# Fitting an antibody to a strand and helix of an ACT domain

An exposed protein strand offers backbone hydrogen bonds, but a partner must also suit the side chains around it. On this ACT domain-containing protein from Bacillaceae, that meant covering hydrophobic strand residues while accommodating acidic groups in and beside a neighbouring helix. All structures and binding effects described here were computed, and none were measured.

Target sequence: MPAHPNTAKVEISDANGSLELIGISIGGGKIEITELNGFELRLRGNHPAILVVHNDRYGTIAAVANVLAKFAINIGHMEVARKDVGQEALMTIEVDQNIDPAVLSELETLPNIIQVTQIAE

Starting antibody Fv: VH: QVQLVQSGAEVKKPGSSVKVSCKASGGNAKLGDIGWVRQAPGQGLEWVGSVIANYGTTNYARKFQGRVTITADKSSNIAYMELTSLRFEDTAVYYCARQHLFITLGETGQLNLVLDVWGQGTTVTVSS VL: QSALTQPPSASGSPGQSVTISCTGTYNDPGYRLIVSWYQQHAGKVPKLMIFETSSRPSGVPDRFSGSKSGNTASLTVSGLQAEDEADYYCSSGEGNEPIVVFGGGTKLTVL

Modelled complex:
Amino acid sequence: MPAHPNTAKVEISDANGSLELIGISIGGGKIEITELNGFELRLRGNHPAILVVHNDRYGTIAAVANVLAKFAINIGHMEVARKDVGQEALMTIEVDQNIDPAVLSELETLPNIIQVTQIAE
Amino acid sequence: QVQLVQSGAEVKKPGSSVKVSCKASGGNAKLGDIGWVRQAPGQGLEWVGSVIANYGTTNYARKFQGRVTITADKSSNIAYMELTSLRFEDTAVYYCARQHLFITLGETGQLNLVLDVWGQGTTVTVSS
Amino acid sequence: QSALTQPPSASGSPGQSVTISCTGTYNDPGYRLIVSWYQQHAGKVPKLMIFETSSRPSGVPDRFSGSKSGNTASLTVSGLQAEDEADYYCSSGEGNEPIVVFGGGTKLTVL
Repeated sequence: MPAHPNTAKVEISDANGSLELIGISIGGGKIEITELNGFELRLRGNHPAILVVHNDRYGTIAAVANVLAKFAINIGHMEVARKDVGQEALMTIEVDQNIDPAVLSELETLPNIIQVTQIAE
Repeated sequence: QVQLVQSGAEVKKPGSSVKVSCKASGGNAKLGDIGWVRQAPGQGLEWVGSVIANYGTTNYARKFQGRVTITADKSSNIAYMELTSLRFEDTAVYYCARQHLFITLGETGQLNLVLDVWGQGTTVTVSS
Repeated sequence: QSALTQPPSASGSPGQSVTISCTGTYNDPGYRLIVSWYQQHAGKVPKLMIFETSSRPSGVPDRFSGSKSGNTASLTVSGLQAEDEADYYCSSGEGNEPIVVFGGGTKLTVL
């Protein structure tokens, strides 16, 4: 895709450089996140969201949705991106507000969950 | 809810090493990201280091770089913090805590690490 | 941004409100002060009270609130109770680095 003129980049630096988010300004103080570590996605960056890196296995999406329902968390938008079949996938979930750390902890206990990250408002 | 249970108190001599363990337990607990914080007697909280990403990466406070090693064994749900070349000023309570990464976007990305579940602490005393 | 300054002490009487400040010492353009607040009773482990400047975890009473103005974050404890007597620490990150910086702590005394 061609670069958007108002592209912003977030990179978590460590020895491996393991997390990179790319966002674009879409006017009115709103941001859309378009990429995470090469995964294509569409996520408003000024809207709370959770990012779930997971193994691409049956039932993983349902398990995550069940935890969110248990804690009465509404999902505004949800997207799943895959690198290749049977490999890692990224689930992006827009929510109404920042998620209680206790909910993030429960998500992290689910089978096939690799990492859960909060995109804060 | 996940609970973190730490190994018992240690008394060490200067120049030696200590390895503190932190086990996640409770229900279907998995070892998540773990941060380590210490508190010397009568002093405030001081971050030592952590494992941030599930890809096995670590990050250490500059003060401890070269002396600290943080590891995790996901199969046993135990994280470890090892501190070497101990000094008298390393006397402290060492806490492990479950950490969560929050990213806030603006003109530049900002990271905030939130520590929500804390272990009971491990007292390490360095004396001769 | 590498240091957070808190008053060493604060006090109030039962039923009053007390505000504890946490001031960043350096602010790079485009960065925002974003803090967590931790409560620690004497001899106890720290407890998360506020995250992301103003959000409350489940189980924290709504009389604890967080706010920010400029480069100073504030924890306000309203309806002060004896059990609120504790040390309070703010923490923040440092830009895009995965690290934690703690303030020096504030001892809150309930008179």

Numbering runs sequentially along each chain rather than following an antibody scheme. In the starting model, heavy L101 and I103 of CDR-H3 paired backbones with target Q118 and A120. Heavy R98, H100 and D116 met the target helix around S105, while CDR-H2 lay against target I114. Each step modified the incumbent, the best design up to that point.

## Step 1: heavy N28R + K30Q + F102L, light S58P

Predicted affinity was far lower, and no reliable pose emerged. Heavy K30 had hydrogen-bonded to the backbone of target L110 and I113, heavy F102 had covered target L104 and Q118, and light S58 had bonded to target D100. Heavy N28 had only grazed the target. Disturbing several contacts together may have been too costly, but no single swap could be blamed.

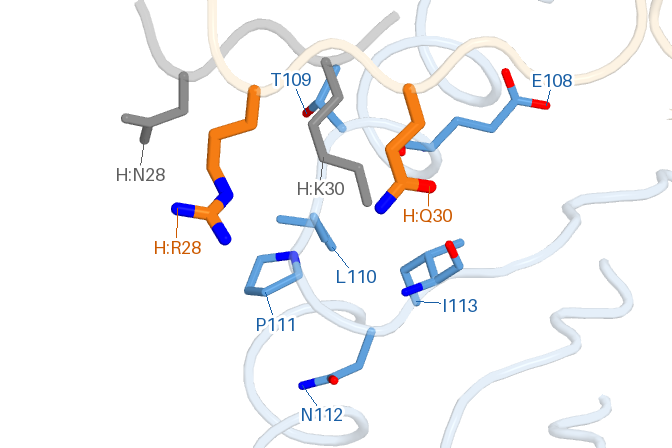
Heavy K30Q and N28R are shown by target residues E108 to I113, with old side chains gray, new ones orange and the target's residues blue. Dashes in these pictures mark polar contacts in a single prediction; the text counts only contacts that most of the models share.

## Step 2: heavy D33T

This swap gave a better predicted binder, which became the incumbent. In CDR-H1, D33 had brushed target Q115, whereas T33 brushed target E108, and heavy R98 gained packing against target S105. Such light contacts explained little, although removing a negative charge near E108 may have helped.

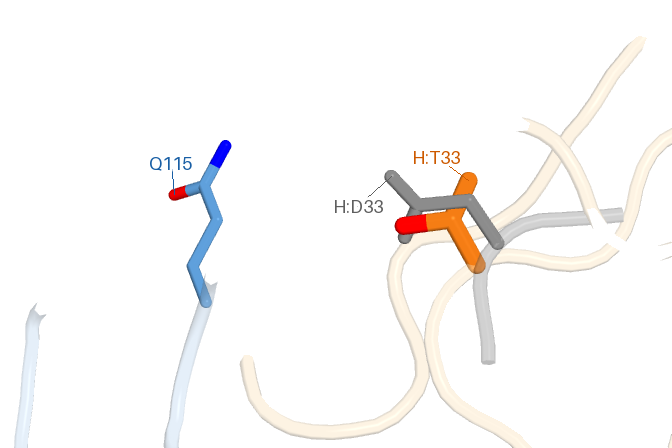
Heavy D33T is shown with target Q115.

## Step 3: heavy I52V + F102W + G109I, light S55E

Predicted affinity was higher, and all four swaps were carried forward. Heavy W102 kept the phenylalanine's contacts with target L104 and Q118 and extended to N98 and A120. Heavy I109 packed against target V10, I12, I31 and I33, a hydrophobic patch that glycine had hardly reached. Heavy V52 and light E55 remained peripheral, and heavy L111 lost its packing on target I12.

Greater burial of nonpolar surface by the two enlarged CDR-H3 side chains was a plausible explanation, though neither was tested alone.

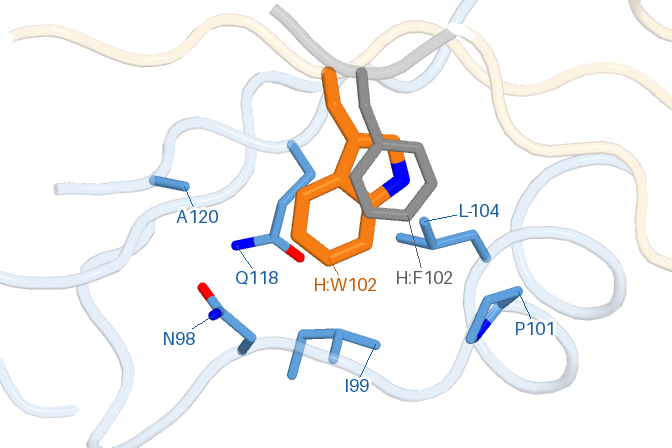
Heavy F102W is shown among target N98, I99, P101, L104, Q118 and A120.

## Step 4: heavy T58R, light S58T

Predicted affinity was essentially unchanged, so the incumbent stayed. The backbone hydrogen bond from heavy position 58 moved from target N16 to D14. Light T58 kept its backbone bond to target D100 and added a side-chain bond, with no net benefit for the pair of swaps.

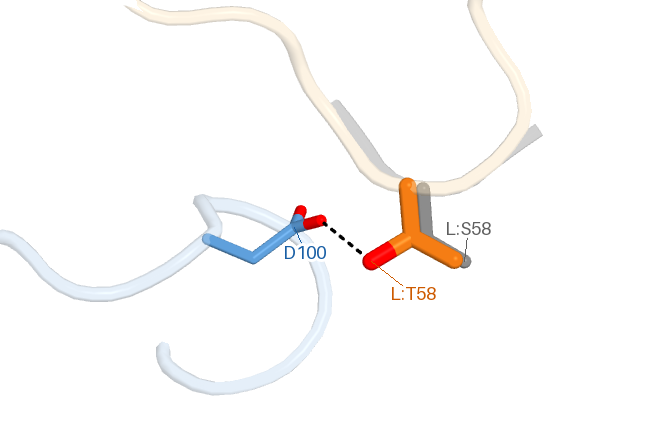
Light S58T is shown beside target D100.

## Step 5: heavy N54M + R98N + L101I + L111K

The result was a poorer predicted binder and was set aside. Heavy M54 still lay against target I114 but lost asparagine's bond to its backbone. Heavy N98 bonded to target S105 but gave up the salt bridge with E108. Heavy I101 retained backbone pairing without leucine's packing on target L19 and T117, and heavy K111 only skimmed L19, where leucine had packed. Any of these losses could have contributed.

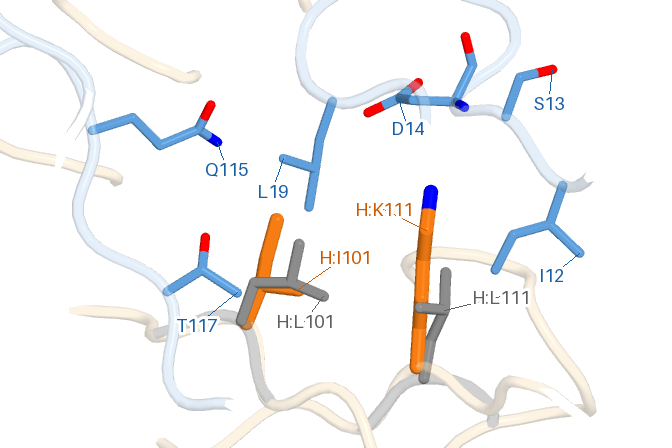
Heavy L101I and L111K are shown near target I12, S13, D14, L19, Q115 and T117.

## Step 6: light I99V

This variant was about as good a predicted binder as the incumbent and was not kept. Neither side chain at this CDR-L3 position touched the target consistently, so removing a methylene group probably had little to disturb.

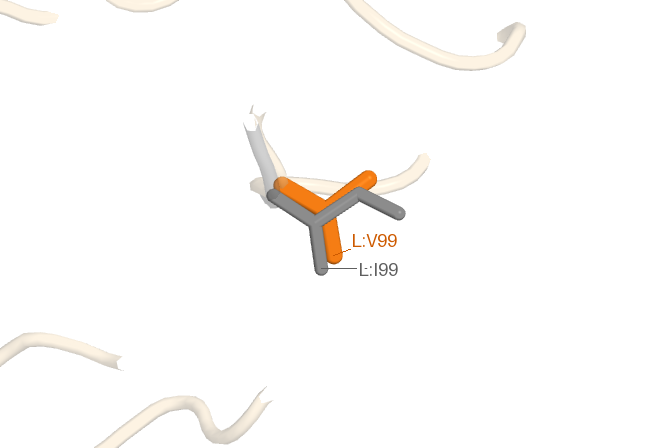
Light I99V is shown with no target residue near enough to draw.

## Step 7: heavy L101F + W102A + V114A, light S58D

These swaps made a much poorer predicted binder. Heavy F101 lost both the backbone pairing with target Q118 and the packing on L19 and T117. Heavy A102 retained only Q118 from the surface that tryptophan had covered. Contacts at heavy 114 and light 58 hardly changed, which suggested that the damage lay mainly in the CDR-H3 segment along the target strand.

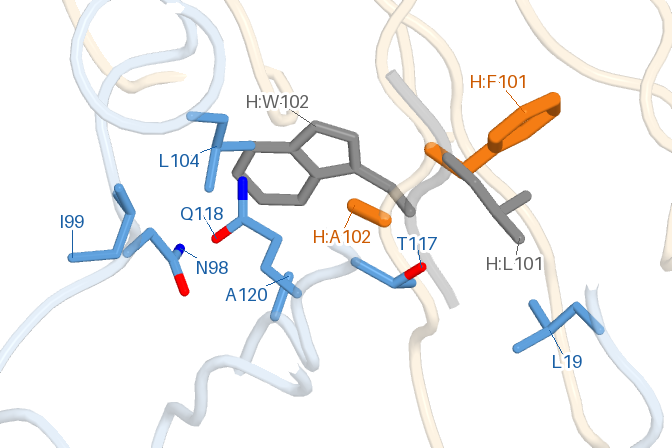
Heavy W102A and L101F are shown with target L19, N98, I99, L104, T117, Q118 and A120.

## Step 8: heavy Y55N + L105G

Predicted affinity fell sharply, and the complex could not be placed with confidence. Heavy Y55 had bonded to target E88 and packed against E88 and I114. Heavy L105 had nestled among target I33, L43, G45 and I119. Both replacements removed nonpolar bulk, and glycine may also have loosened the loop, but their effects were not separated.

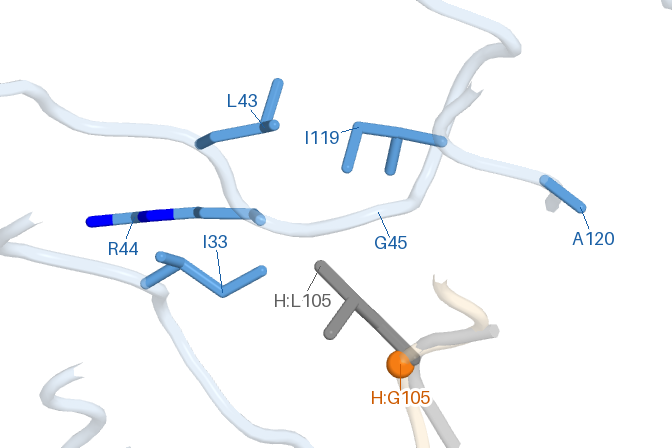
Heavy L105G is shown among target I33, L43, R44, G45, I119 and A120.

## Step 9: heavy N28D + G106S

The pair lowered predicted affinity and was dropped. Heavy D28 grazed target T109 just as asparagine had, while heavy S106 gained a backbone hydrogen bond with target I31. The contacts did not explain the decline. Possible costs included a new negative charge near target E108 and the loss of glycine's conformational freedom.

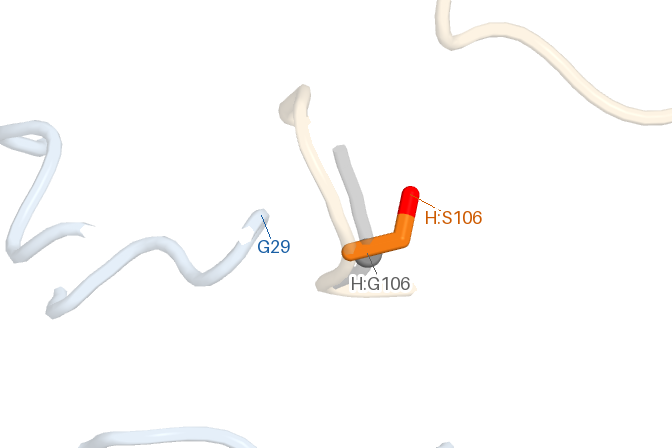
Heavy G106S is shown next to target G29.

## Step 10: heavy N112R + D116S

A better predicted binder resulted and took over as the incumbent. Heavy R112 barely reached target A120. Heavy S116 kept its packing on target P101 but lost aspartate's hydrogen bond to S105. Elsewhere, heavy R98 gained a bond to target S105 and heavy T104 bonded to the backbone of target A120, while heavy I103 and L105 shed some packing.

Both swaps made the antibody less negative, which may have suited this acidic surface. Their individual contributions remained unknown.

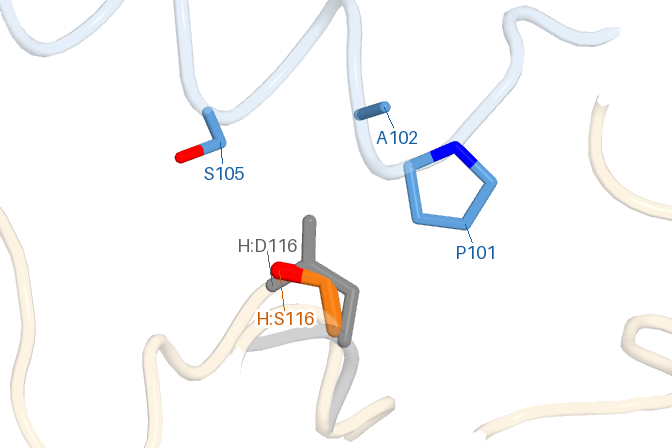
Heavy D116S is shown against target P101, A102 and S105.

## Step 11: heavy I103L, light E52N

Predicted affinity was lower than the incumbent's. Heavy L103 preserved the backbone pairing with target Q118 and A120 and added packing on L21, while light N52 remained marginal. However, heavy T104 lost its bond to target A120, and heavy L111 slipped off target I12. Beta-branched isoleucine may have supported the strand geometry better, though the light swap could also have mattered.

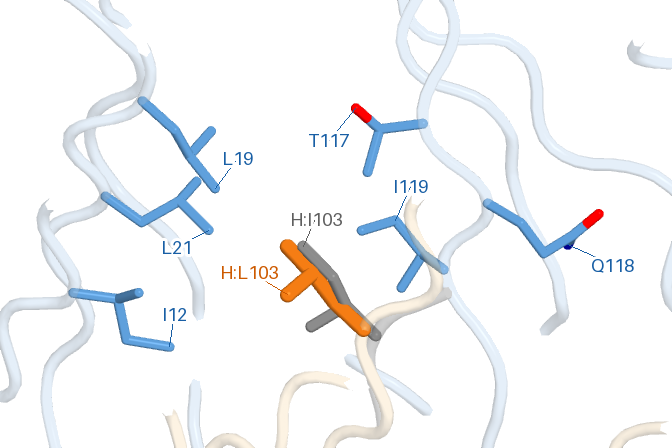
Heavy I103L is shown with target I12, L19, L21, T117, Q118 and I119.

## Step 12: heavy N54F + S116Y + V117S, light F51Y

Predicted affinity held roughly level, and the incumbent remained. Heavy F54 still packed on target I114, heavy Y116 extended from target P101 to A102, and heavy S117 made no steady contact. Light Y51 kept target P101 but lost D100. Heavy H100 gained a hydrogen bond to target S105 as heavy R98 lost its bonds there, so gains and losses may have cancelled.

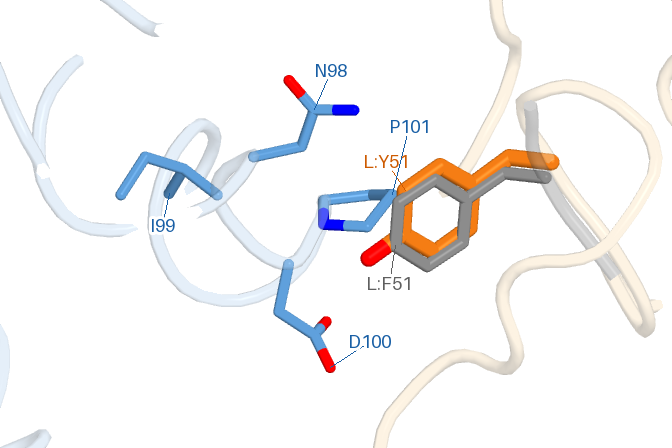
Light F51Y is shown beside target N98, I99, D100 and P101.

## Step 13: heavy S116R

On its own, this swap produced a poorer predicted binder. Arginine formed a salt bridge with target D100 and packed on P101 and A102, but light F51 lost its packing on D100. Size alone seemed an unlikely cause, since tyrosine had been tolerated in step 12. The salt bridge may have failed to repay the cost of stripping water from a charged group.

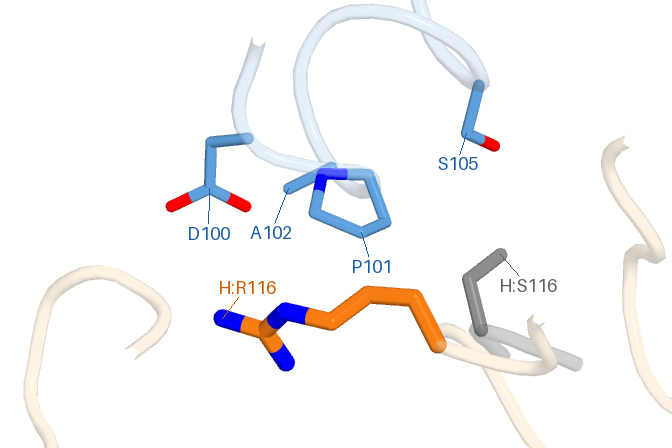
Heavy S116R is shown with target D100, P101, A102 and S105.

## Step 14: heavy H100R + R112I + V114H, light S58R

This combination was a far poorer predicted binder, with no trustworthy pose. Heavy H100 had rested on target L104 and S105, heavy V114 on target P101, and light S58 had bonded to target D100. Heavy R112 had been peripheral. Larger polar side chains may have crowded the helix, but without a pose this remained conjecture.

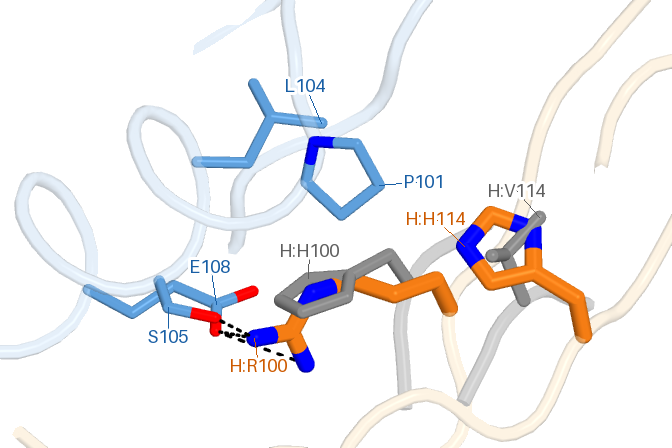
Heavy H100R and V114H are shown by target P101, L104, S105 and E108.

## Step 15: heavy N54R + L105F + L111E, light P98V

Predicted affinity dropped steeply, and the binding arrangement was left uncertain. Heavy N54 had packed on target I114, heavy L105 on target I33, L43 and G45, and heavy L111 on target I12. Light P98 had lacked a steady contact. Charges at hydrophobic contacts, or a rigid ring in leucine's place, could each have spoiled the fit.

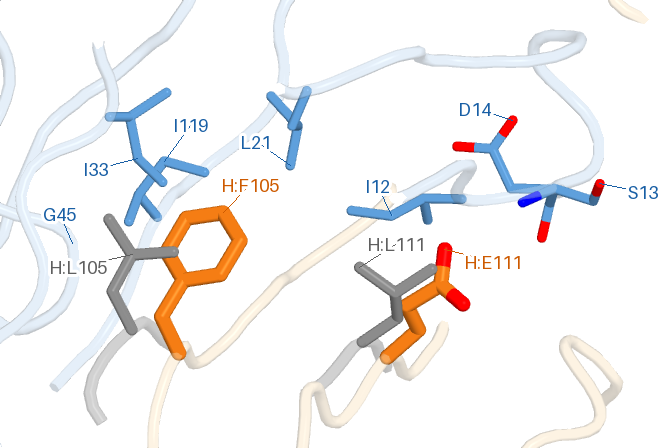
Heavy L105F and L111E are shown near target I12, S13, D14, L21, I33, G45 and I119.

## Step 16: light F51R

Arginine at this framework position made a poorer predicted binder. It kept contact with target P101 and bonded to the backbone of I99, but lost phenylalanine's packing on D100. Heavy V114 also lost contact with target P101. Together with the tolerance of tyrosine in step 12, this suggested that an aromatic face suited the site better than a flexible, charged side chain.

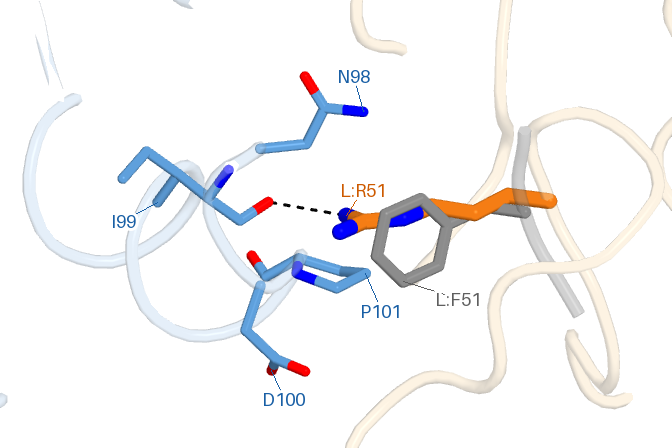
Light F51R is shown beside target N98, I99, D100 and P101.

## The resulting design

The best design came from step 10 and carried heavy D33T + I52V + F102W + G109I + N112R + D116S with light S55E. It was a far better predicted binder than the starting antibody, and its interface was modelled with confidence.

Final antibody Fv: VH: QVQLVQSGAEVKKPGSSVKVSCKASGGNAKLGTIGWVRQAPGQGLEWVGSVVANYGTTNYARKFQGRVTITADKSSNIAYMELTSLRFEDTAVYYCARQHLWITLGETIQLRLVLSVWGQGTTVTVSS VL: QSALTQPPSASGSPGQSVTISCTGTYNDPGYRLIVSWYQQHAGKVPKLMIFETSERPSGVPDRFSGSKSGNTASLTVSGLQAEDEADYYCSSGEGNEPIVVFGGGTKLTVL

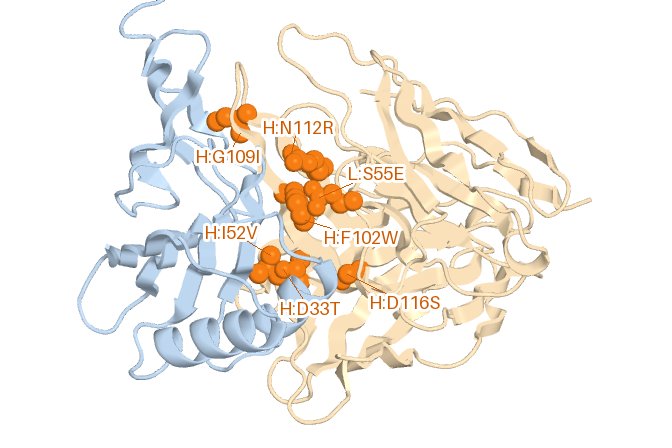
The whole final complex is shown with the target pale blue, the binder pale orange and side chains that differ from the start as orange spheres.

## What this target wants from a binder

The predictions favored a CDR-H3 that paired its backbone with target Q118 and A120 and surrounded that pairing with well-fitted hydrophobic side chains. The preferred set was heavy L101 and I103 along the strand, W102 over target L104, L105 against target I33 and L43, and I109 and L111 at target I12. Heavy Y55 added an aromatic contact at target I114 and a hydrogen bond to E88. Most of these preferences rested on grouped swaps.

At the target helix, the predictions favored heavy R98 and H100 against S105, with an uncharged residue at heavy 116 and an aromatic ring at light 51 against P101. Threonine was preferred to aspartate at heavy 33.

They disfavored trimming the large nonpolar side chains, putting charges on hydrophobic contacts, and placing arginine at heavy 116 or light 51. Extra hydrogen bonds or salt bridges did not reliably raise predicted affinity, particularly when existing packing was lost in exchange.